# An antibody Fv against a PqqD family protein

The target is a PqqD family protein from Holdemanella, or possibly one domain of it: MKLKDNFITHMSNGEQILVDVSGEFSGLIRNNESAARIVDCLKTETSVSKIVEQLSLEYEASNEELESAVKTVIDKLRSVGAIDE

The starting binder is an antibody Fv: VH: QVQLQQSGPGLVKPSQTLSLTCGISGDSSSSEVVYWNWLRQSPSRGLEWLGRTLSPIPGLNDYAVSMKSRITINPDTSRNQFSLQLNSVTPEDTAVYYCARQIFGDEEVSQGYIDVWGRGTLVTVSS VL: QSVLTQPPSASGTPGQRVTISCSGSSSNIGSYDVNWYQQVPGKPPKLLIYYDNKRPSGVSDRFSGSKSGTSASLAISGLQSEDEADYYCEAAILGRPDLVFGGGTKLTVL

Computed backbone of the complex, before any changes:
């Protein structure tokens, strides 16, 4: 899975902003720092397990907690059509 | 707190370019994510959205599908303003033109809402 | 010809409750929140209700919004003479960046 190319990211005042430059989604997504890190992992082809593995090197959360956070971010992105399966 | 001041000519001849500027005063935060919009209102078409520019991402503009061949919106952050250019006008472009601020509130995923409107500028297209 | 359909007029007497409908489709109201604007004659529009049912600071609790399926409704309770205005609904639309507005409803207070 991967973030669609038409969704661009921008950091503004500690928040990540996602915008659909195609105009198919007429809205804005805001992510905090940890959600932004997950979205950055999705800029290349990946999976939930690969993202969790990478985050376990960076965060002191359990793999169960990381998996839950990763799935939550992916579900938000899917709800607006931002994921290329 | 935020106020919008529009300026530009009130009379434009057919086939010319309509140009308006919106000045922004009382800005509460330069880091706030905001769309700066242009709209218009006429008796025949009612209230129409024309386009917007996203602050703080330069060059990220959306235009109404019906207008995108004729419209340009330019931010000017150094002067705290943004402009509208509408090319090749006809009398059907006669309307009151508004600039407006669109914000998103606290929602993580939202389309936004227009919380501040300019006072409007009547532009007449006539020979 | 508005994408969103509103009755062209509504009326009531002081103290009454009136409602203004806004009818759309699955691609607009069915997919996005509805915002409402009040326009007093000779003035620009003003935000009245956002995200279906939220009131900005300074808007009376006499104004309320609701949505069901592809239709939205603005309700005004305790009608007052200063409520005489035009009222517009607005939503986004799937597949393009456009904001779309209703044709407006002229409210007369008798």
């Amino acid at each position: 899975m991967k973030l669609k190319d038409n969704f661009i990211t921008h950091m503004s005042n500690g928040e990540q902003i996602l915008v659909d430059v195609s105009g198919e989604f007429s809205g804005l997504i805001r992510n905090n720092e940890s959600a932004a890190r997950i979205v950055d992992c999705l800029k290349t082809e990946t999976s939930v397990s690969k993202i969790v593995e990478q985050l376990s090197l960076e965060y002191e959360a359990s793999n169960e907690e990381l998996e839950s956070a990763v799935k939550t971010v992916i579900d938000k992105l899917r709800s607006v059509g931002a994921i290329d399966e | 707190q935020v106020q919008l001041q529009q300026s530009g000519p009130g009379l434009v001849k057919p086939s010319q370019t309509l140009s308006l500027t919106c000045g922004i005063s009382g800005d509460s935060s330069s880091s706030e994510v905001v769309y700066w919009n242009w709209l218009r209102q006429s008796p025949s078409r009612g209230l129409e959205w024309l386009g917007r520019t996203l602050s703080p991402i330069p060059g990220l503009n959306d235009y109404a599908v019906s207008m995108k061949s004729r419209i340009t919106i330019n931010p000017d952050t150094s002067r705290n303003q943004f402009s509208l250019q509408l090319n090749s006008v006809t009398p059907e472009d006669t309307a009151v033109y508004y600039c407006a601020r669109q914000i998103f509130g606290d929602e993580e995923v939202s389309q936004g809402y227009i919380d501040v409107w300019g006072r409007g500028t009547l532009v007449t297209v006539s020979s | 010809q508005s994408v969103l359909t509103q009755p062209p007029s509504a009326s009531g007497t002081p103290g009454q409750r009136v409602t203004i409908s806004c009818s759309g489709s699955s691609s607009n109201i069915g997919s996005y929140d509805v915002n409402w604007y009040q326009q007093v004659p000779g003035k620009p529009p003003k935000l009245l209700i956002y995200y279906d049912n939220k009131r900005p600071s300074g808007v009376s609790d006499r104004f309320s919004g609701s949505k069901s399926g592809t239709s939205a409704s603005l309700a005004i309770s305790g009608l007052q003479s200063e409520d005489e205005a035009d009222y517009y609904c607005e939503a986004a639309i799937l597949g393009r960046p456009d904001l779309v507005f209703g044709g407006g409803t002229k409210l007369t207070v008798l």

Binder residues carry the prefix H: (heavy) or L: (light) and are numbered sequentially along each chain. Unprefixed residues belong to the target. Every structure and binding outcome here is computed rather than measured.

The site comprises strands bearing His10, Ile17, Val19, Ile29 and Arg30, a loop from Val21 to Leu28, and a helix bearing Lys76. At the start, CDR-H3 pairs its backbone with Leu28 and Arg30, CDR-H1 and CDR-H2 rest on the strands, and the light chain meets the loop. Each step mutates the best design so far, the incumbent.

## Step 1: H:G105L and H:S110N

With H:G105L and H:S110N, the Fv is predicted to associate far less readily than the incumbent. Both positions lie in CDR-H3, where the backbone of H:Gly105 hydrogen-bonds to Arg30 and that of H:Ser110 to Leu28. The variant cannot be placed reliably on the target, so the cause is unresolved, and both mutations are dropped.

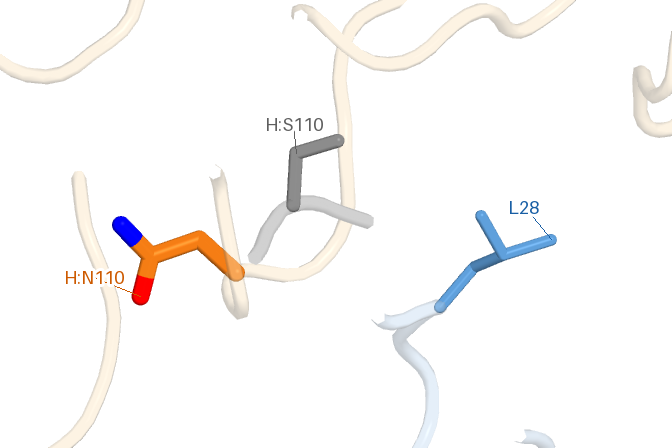
H:S110N beside Leu28, with the old side chain gray, the new one orange and the target's residues blue. Throughout, dashed lines are the polar contacts of just the one model drawn; the description keeps to bonds found in a majority of the models.

## Step 2: H:E108D and H:V109I

The predicted effect of H:E108D and H:V109I on binding is roughly neutral. The shorter H:Asp108 keeps the backbone bond to Arg30 but loses the salt bridge to Lys76. H:Ile109 still lies against Phe25 and Lys76, exchanging Ile29 for Val80. Either the changes offset each other or neither matters much, and the incumbent stays.

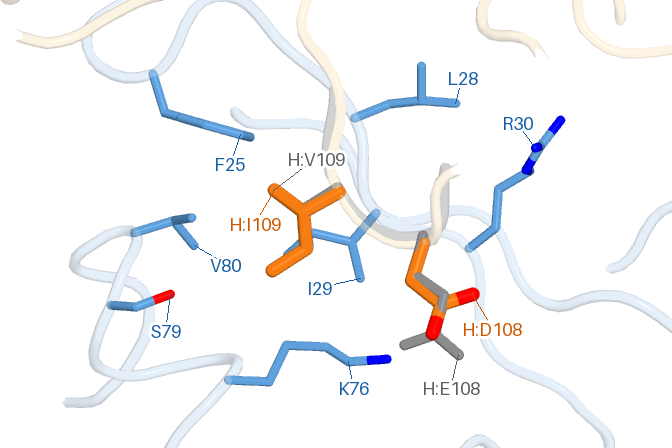
H:V109I and H:E108D near Phe25, Ile29, Arg30, Lys76 and Val80.

## Step 3: H:S110T and H:G112P

Introduce H:S110T and H:G112P, and the prediction is an improvement in binding. Threonine preserves the backbone bond to Leu28 and, with its extra methyl group, adds packing against that residue. H:Pro112 grazes Ser26 and Gly27, where glycine had no stable contact, and may stiffen CDR-H3. Elsewhere, H:Ser31 gains a hydrogen bond to Asn13 and H:Phe104 meets Gly27, while H:Leu60 leaves Val19. The pair is carried forward and shares the credit.

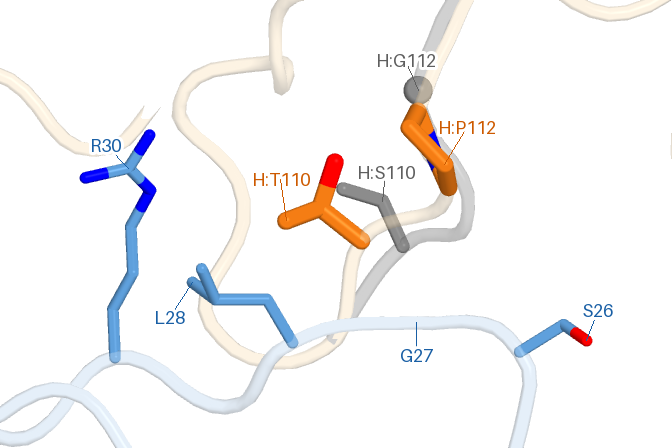
H:S110T and H:G112P beside Ser26, Gly27 and Leu28.

## Step 4: H:Q111F

Set against the incumbent, H:Q111F is predicted to bind better. Glutamine only brushes Ser26 and Gly27, whereas phenylalanine settles against both and against Phe25. A flat ring probably suits this stretch because glycine leaves the backbone exposed and Phe25 offers a nonpolar neighbour. Although L:Tyr32 loses its packing on Ser26, the mutation is kept.

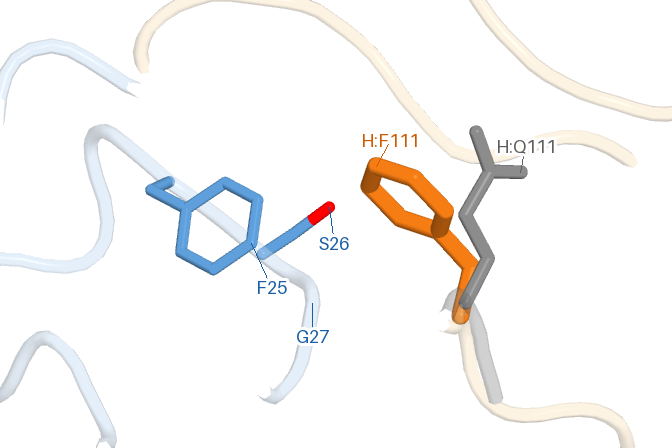
H:Q111F alongside Phe25, Ser26 and Gly27.

## Step 5: H:R52Y and H:L60S

The variant carrying H:R52Y and H:L60S is expected to associate much less readily than the incumbent. In CDR-H2, H:Leu60 covers Ile8 and Val21, but the small, polar serine scarcely reaches Val21. Tyrosine loses the faint contact H:Arg52 had with Ser26, and H:Val109 parts from Phe25. Lost hydrophobic cover is a plausible cause, though the mutations are not separated. Neither is retained.

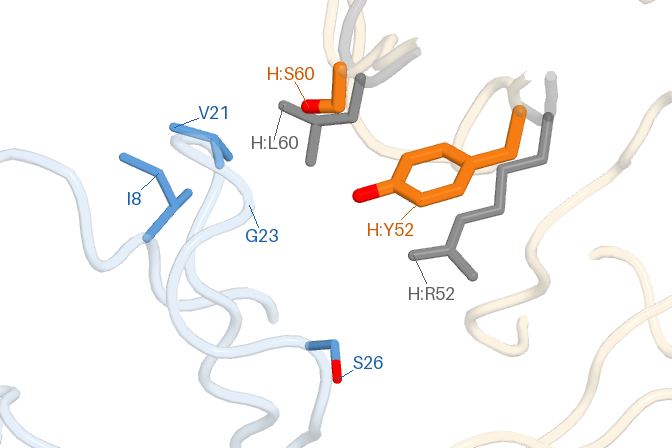
H:L60S and H:R52Y with Ile8, Val21 and Ser26.

## Step 6: H:D106W and H:E108L

The computed effect of H:D106W and H:E108L on binding is strongly negative. Tryptophan only skims Arg30, as aspartate did. H:Leu108 keeps the backbone bond to Arg30 but cannot form the salt bridge to Lys76. That bridge also vanished in step 2 without a net cost, so the contacts do not explain the drop. Replacing both acids with hydrophobic groups may suit this basic patch poorly. The incumbent stands.

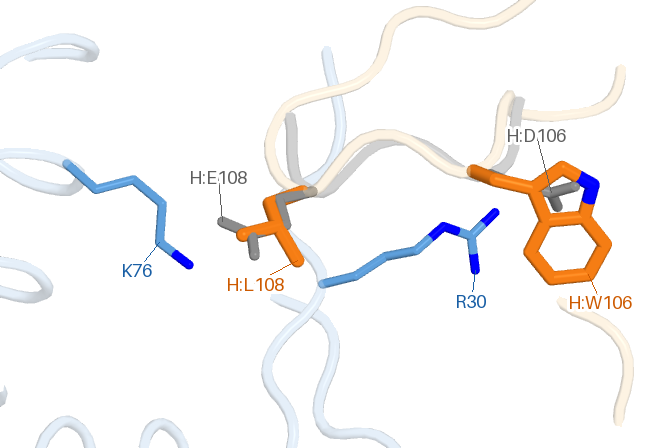
H:E108L and H:D106W near Arg30 and Lys76.

## Step 7: H:E108D, H:V109I and H:F111G

Combine H:E108D, H:V109I and H:F111G, and predicted binding declines steeply. H:Asp108 holds both the Arg30 backbone bond and, this time, the Lys76 salt bridge, while H:Ile109 adds Val80. H:Gly111, however, gives up the ring's packing along the loop and merely brushes Gly27. The first two mutations were neutral together in step 2, making the missing ring the likely cause. All three are discarded.

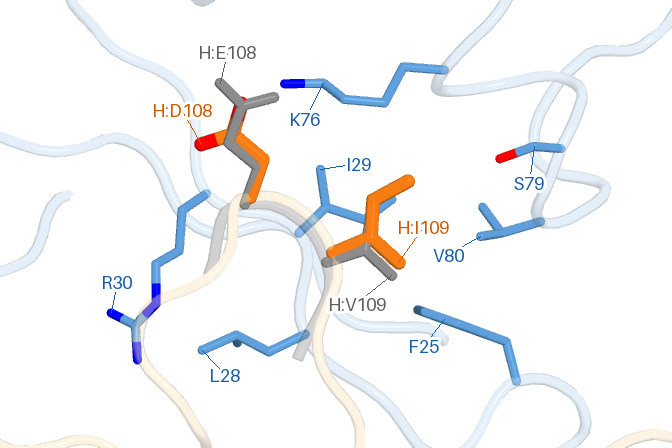
H:V109I and H:E108D near Phe25, Arg30, Lys76 and Val80.

## Step 8: H:F104V

In the model, H:F104V binds less well than the incumbent. The CDR-H3 phenylalanine rests on Leu28, but valine, apparently too short to do so, only grazes Arg30. CDR-H2 contacts also shift: H:Pro56 gains a backbone hydrogen bond to His10, and H:Leu60 replaces H:Leu54 on Val19. These evidently do not compensate, and phenylalanine stays.

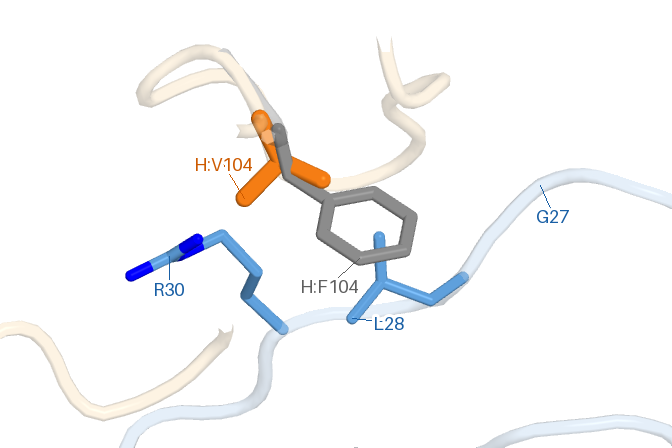
H:F104V beside Gly27, Leu28 and Arg30.

## Step 9: H:Y35R, H:D106T and H:P112Y

With H:Y35R, H:D106T and H:P112Y, the Fv is predicted to associate far less readily. In the incumbent, H:Tyr35 of CDR-H1 has no stable target contact, H:Asp106 skims Arg30, and H:Pro112 skims Ser26 and Gly27. The variant has no dependable bound arrangement. Such light contacts do not account for this, although altered loop shape might. The incumbent is unchanged.

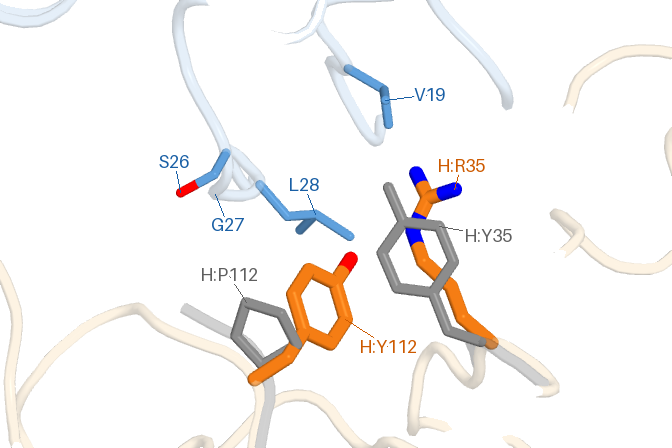
H:P112Y and H:Y35R, with the variant laid onto the earlier design's pose, near Val19, Ser26, Gly27 and Leu28.

## Step 10: H:V109R

The predicted effect of H:V109R on binding is sharply negative. Valine sits against Phe25 and Lys76, whereas arginine finds no lasting contact, and H:Phe111 also loses Phe25. The site probably needs a compact nonpolar group, and a long cation beside Lys76 would be both crowded and repelled. The mutation is rejected.

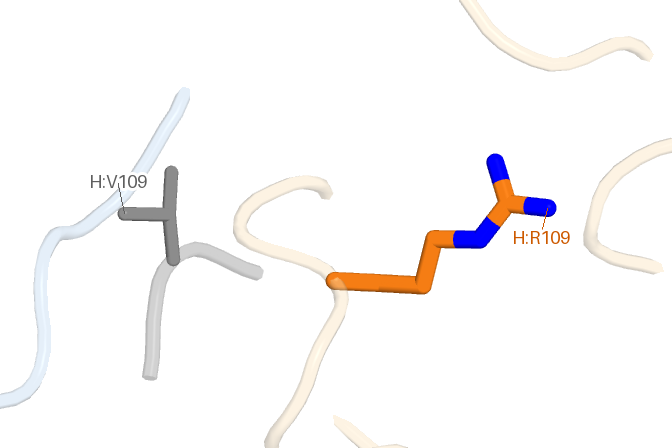
H:V109R, with the old binder laid onto the new pose and no target residue close enough to be drawn.

## Step 11: H:E107G, H:V109I and L:P97N

Introduce H:E107G, H:V109I and L:P97N, and modelled binding improves. Where glutamate only brushed Arg30, H:Gly107 hydrogen-bonds to it through the backbone, perhaps helped by glycine's flexibility. H:Ile109 adds Val80 to its contacts with Phe25 and Lys76. In CDR-L3, L:Asn97 lightly touches Asp20, Val21, Gly23 and Ser26, where proline had no stable contact. L:Tyr32 gains packing and a hydrogen bond at Ser26, and H:Leu60 regains Val19. All three mutations are carried forward, with their individual contributions unknown.

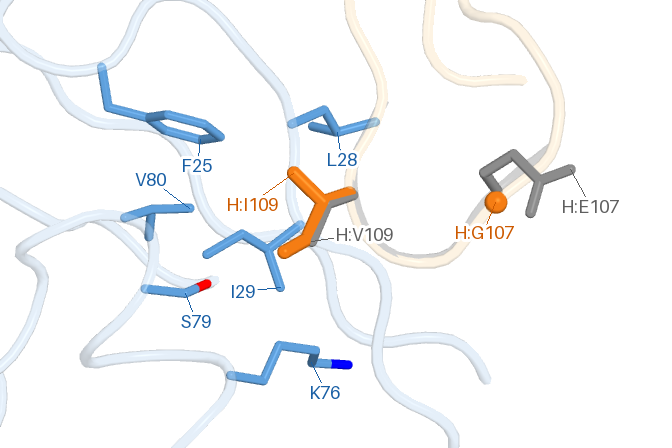
H:V109I and H:E107G with Phe25, Lys76, Ser79 and Val80.

## Step 12: H:F111Q, H:P112G and L:R96V

Compared with the incumbent, the combination of H:F111Q, H:P112G and L:R96V is predicted to bind far worse. L:Val96 keeps arginine's backbone bonds to Gly23 and Ser26. The heavy-chain reversions remove the ring's packing from Phe25 to Gly27 and the proline's light touch on Ser26, and H:Thr110 loses its packing on Leu28. Steps 3 and 4 point to these reversions as the likelier cause. None of the three is kept.

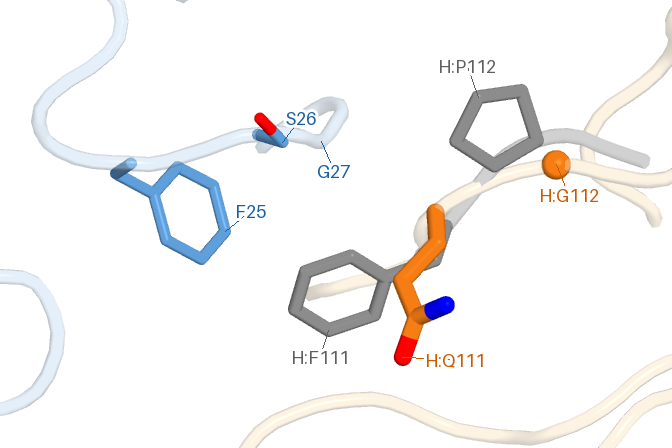
H:F111Q and H:P112G alongside Phe25, Ser26 and Gly27.

## Step 13: H:V33L, L:Y32H and L:G95L

The variant with H:V33L, L:Y32H and L:G95L is expected to associate less readily than the incumbent. H:Leu33 keeps Ile17 but loses Leu28. Histidine reproduces neither the packing nor the hydrogen bond of L:Tyr32 at Ser26. L:Leu95 leans on Glu24 but forfeits the backbone bond to Gly23, and L:Arg96 loses its bonds to Gly23 and Ser26. A side chain at L:95 may hold CDR-L3 away from the target loop, though any of the mutations could contribute. The incumbent remains.

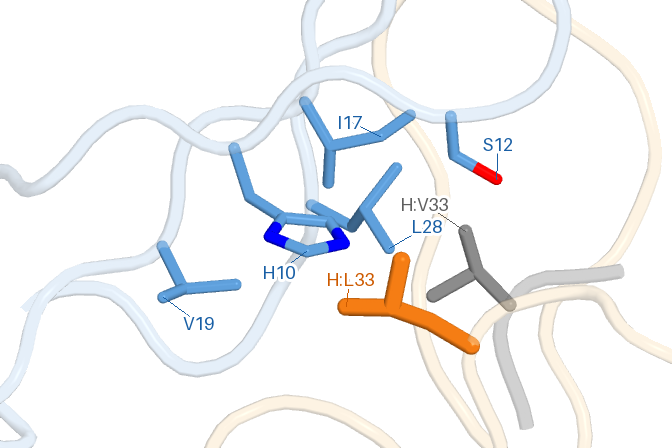
H:V33L among His10, Ile17, Val19 and Leu28.

## Step 14: H:F104L and H:F111R

The computed effect of H:F104L and H:F111R on binding is heavily negative. H:Leu104 still covers Leu28 and adds Arg30, but H:Arg111 only skims Ser26 and Gly27 and misses Phe25. L:Tyr32 and L:Arg96 also lose their hydrogen bonds to Ser26. As in steps 7 and 12, the decline accompanies removal of the H:111 ring, which is the leading suspect. Both mutations are dropped.

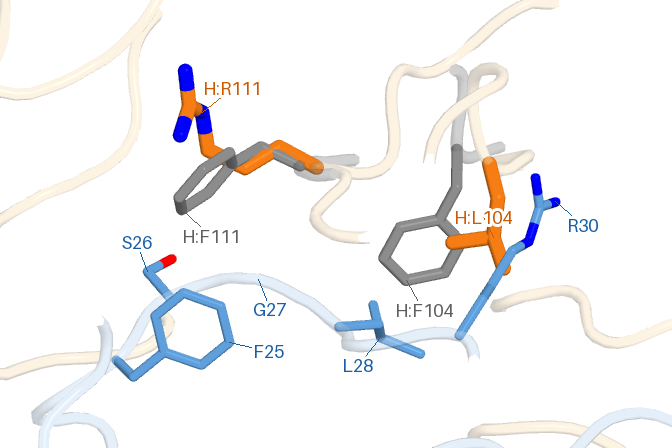
H:F104L and H:F111R with Phe25, Ser26, Gly27, Leu28 and Arg30.

## Step 15: H:E108G

Introduce H:E108G, and the prediction is essentially no shift in binding. Glycine abandons both the packing and the salt bridge at Lys76 but keeps the backbone bond to Arg30, while H:Leu60 picks up Ile8. The salt bridge thus appears dispensable, perhaps because water competes for the charges. With nothing gained, the incumbent is retained.

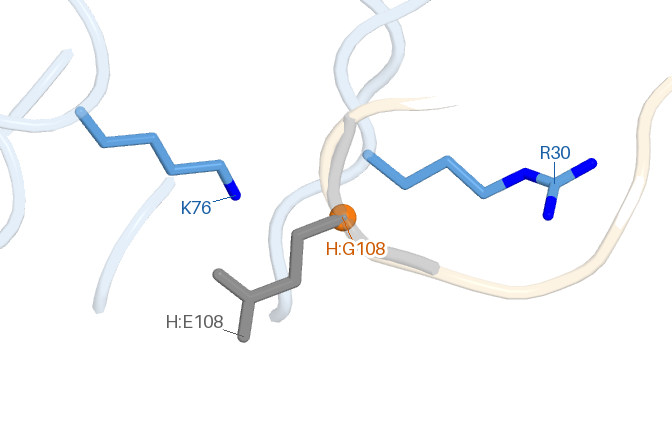
H:E108G near Arg30 and Lys76.

## What the predictions favor

The best design comes from step 11 and carries H:E107G, H:V109I, H:S110T, H:Q111F, H:G112P and L:P97N. It is predicted to bind far better than the start, with a confidently modelled interface.

Its sequences are: VH: QVQLQQSGPGLVKPSQTLSLTCGISGDSSSSEVVYWNWLRQSPSRGLEWLGRTLSPIPGLNDYAVSMKSRITINPDTSRNQFSLQLNSVTPEDTAVYYCARQIFGDGEITFPYIDVWGRGTLVTVSS VL: QSVLTQPPSASGTPGQRVTISCSGSSSNIGSYDVNWYQQVPGKPPKLLIYYDNKRPSGVSDRFSGSKSGTSASLAISGLQSEDEADYYCEAAILGRNDLVFGGGTKLTVL

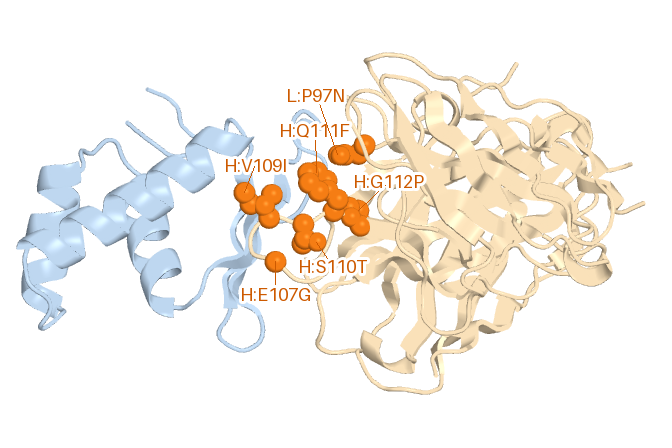
The whole final complex, with the target pale blue, the binder pale orange and side chains that differ from the start as orange spheres.

The predictions favor a CDR-H3 that hydrogen-bonds through its backbone to Arg30, from H:105, H:107 and H:108, and to Leu28, from H:110. The clearest side-chain preferences are phenylalanine at H:111 along Phe25 to Gly27, valine or isoleucine at H:109 against Phe25 and Lys76, and a hydrophobic group at H:104 large enough to reach Leu28. H:Thr110, H:Pro112, H:Gly107 and L:Asn97 are favored only as parts of combinations, and the acid at H:108 appears optional.

Around this core, the models support nonpolar cover of the strands by H:Val33 and CDR-H2, with L:Tyr32, L:Gly95 and the backbone of L:96 holding Gly23 and Ser26. They argue against arginine at H:109, shrinking H:104 to valine and giving up the H:111 ring. Less certainly, they also disfavor a small polar residue at H:60, bulk at H:105 or L:95, and hydrophobic replacements for both acids beside Arg30 and Lys76.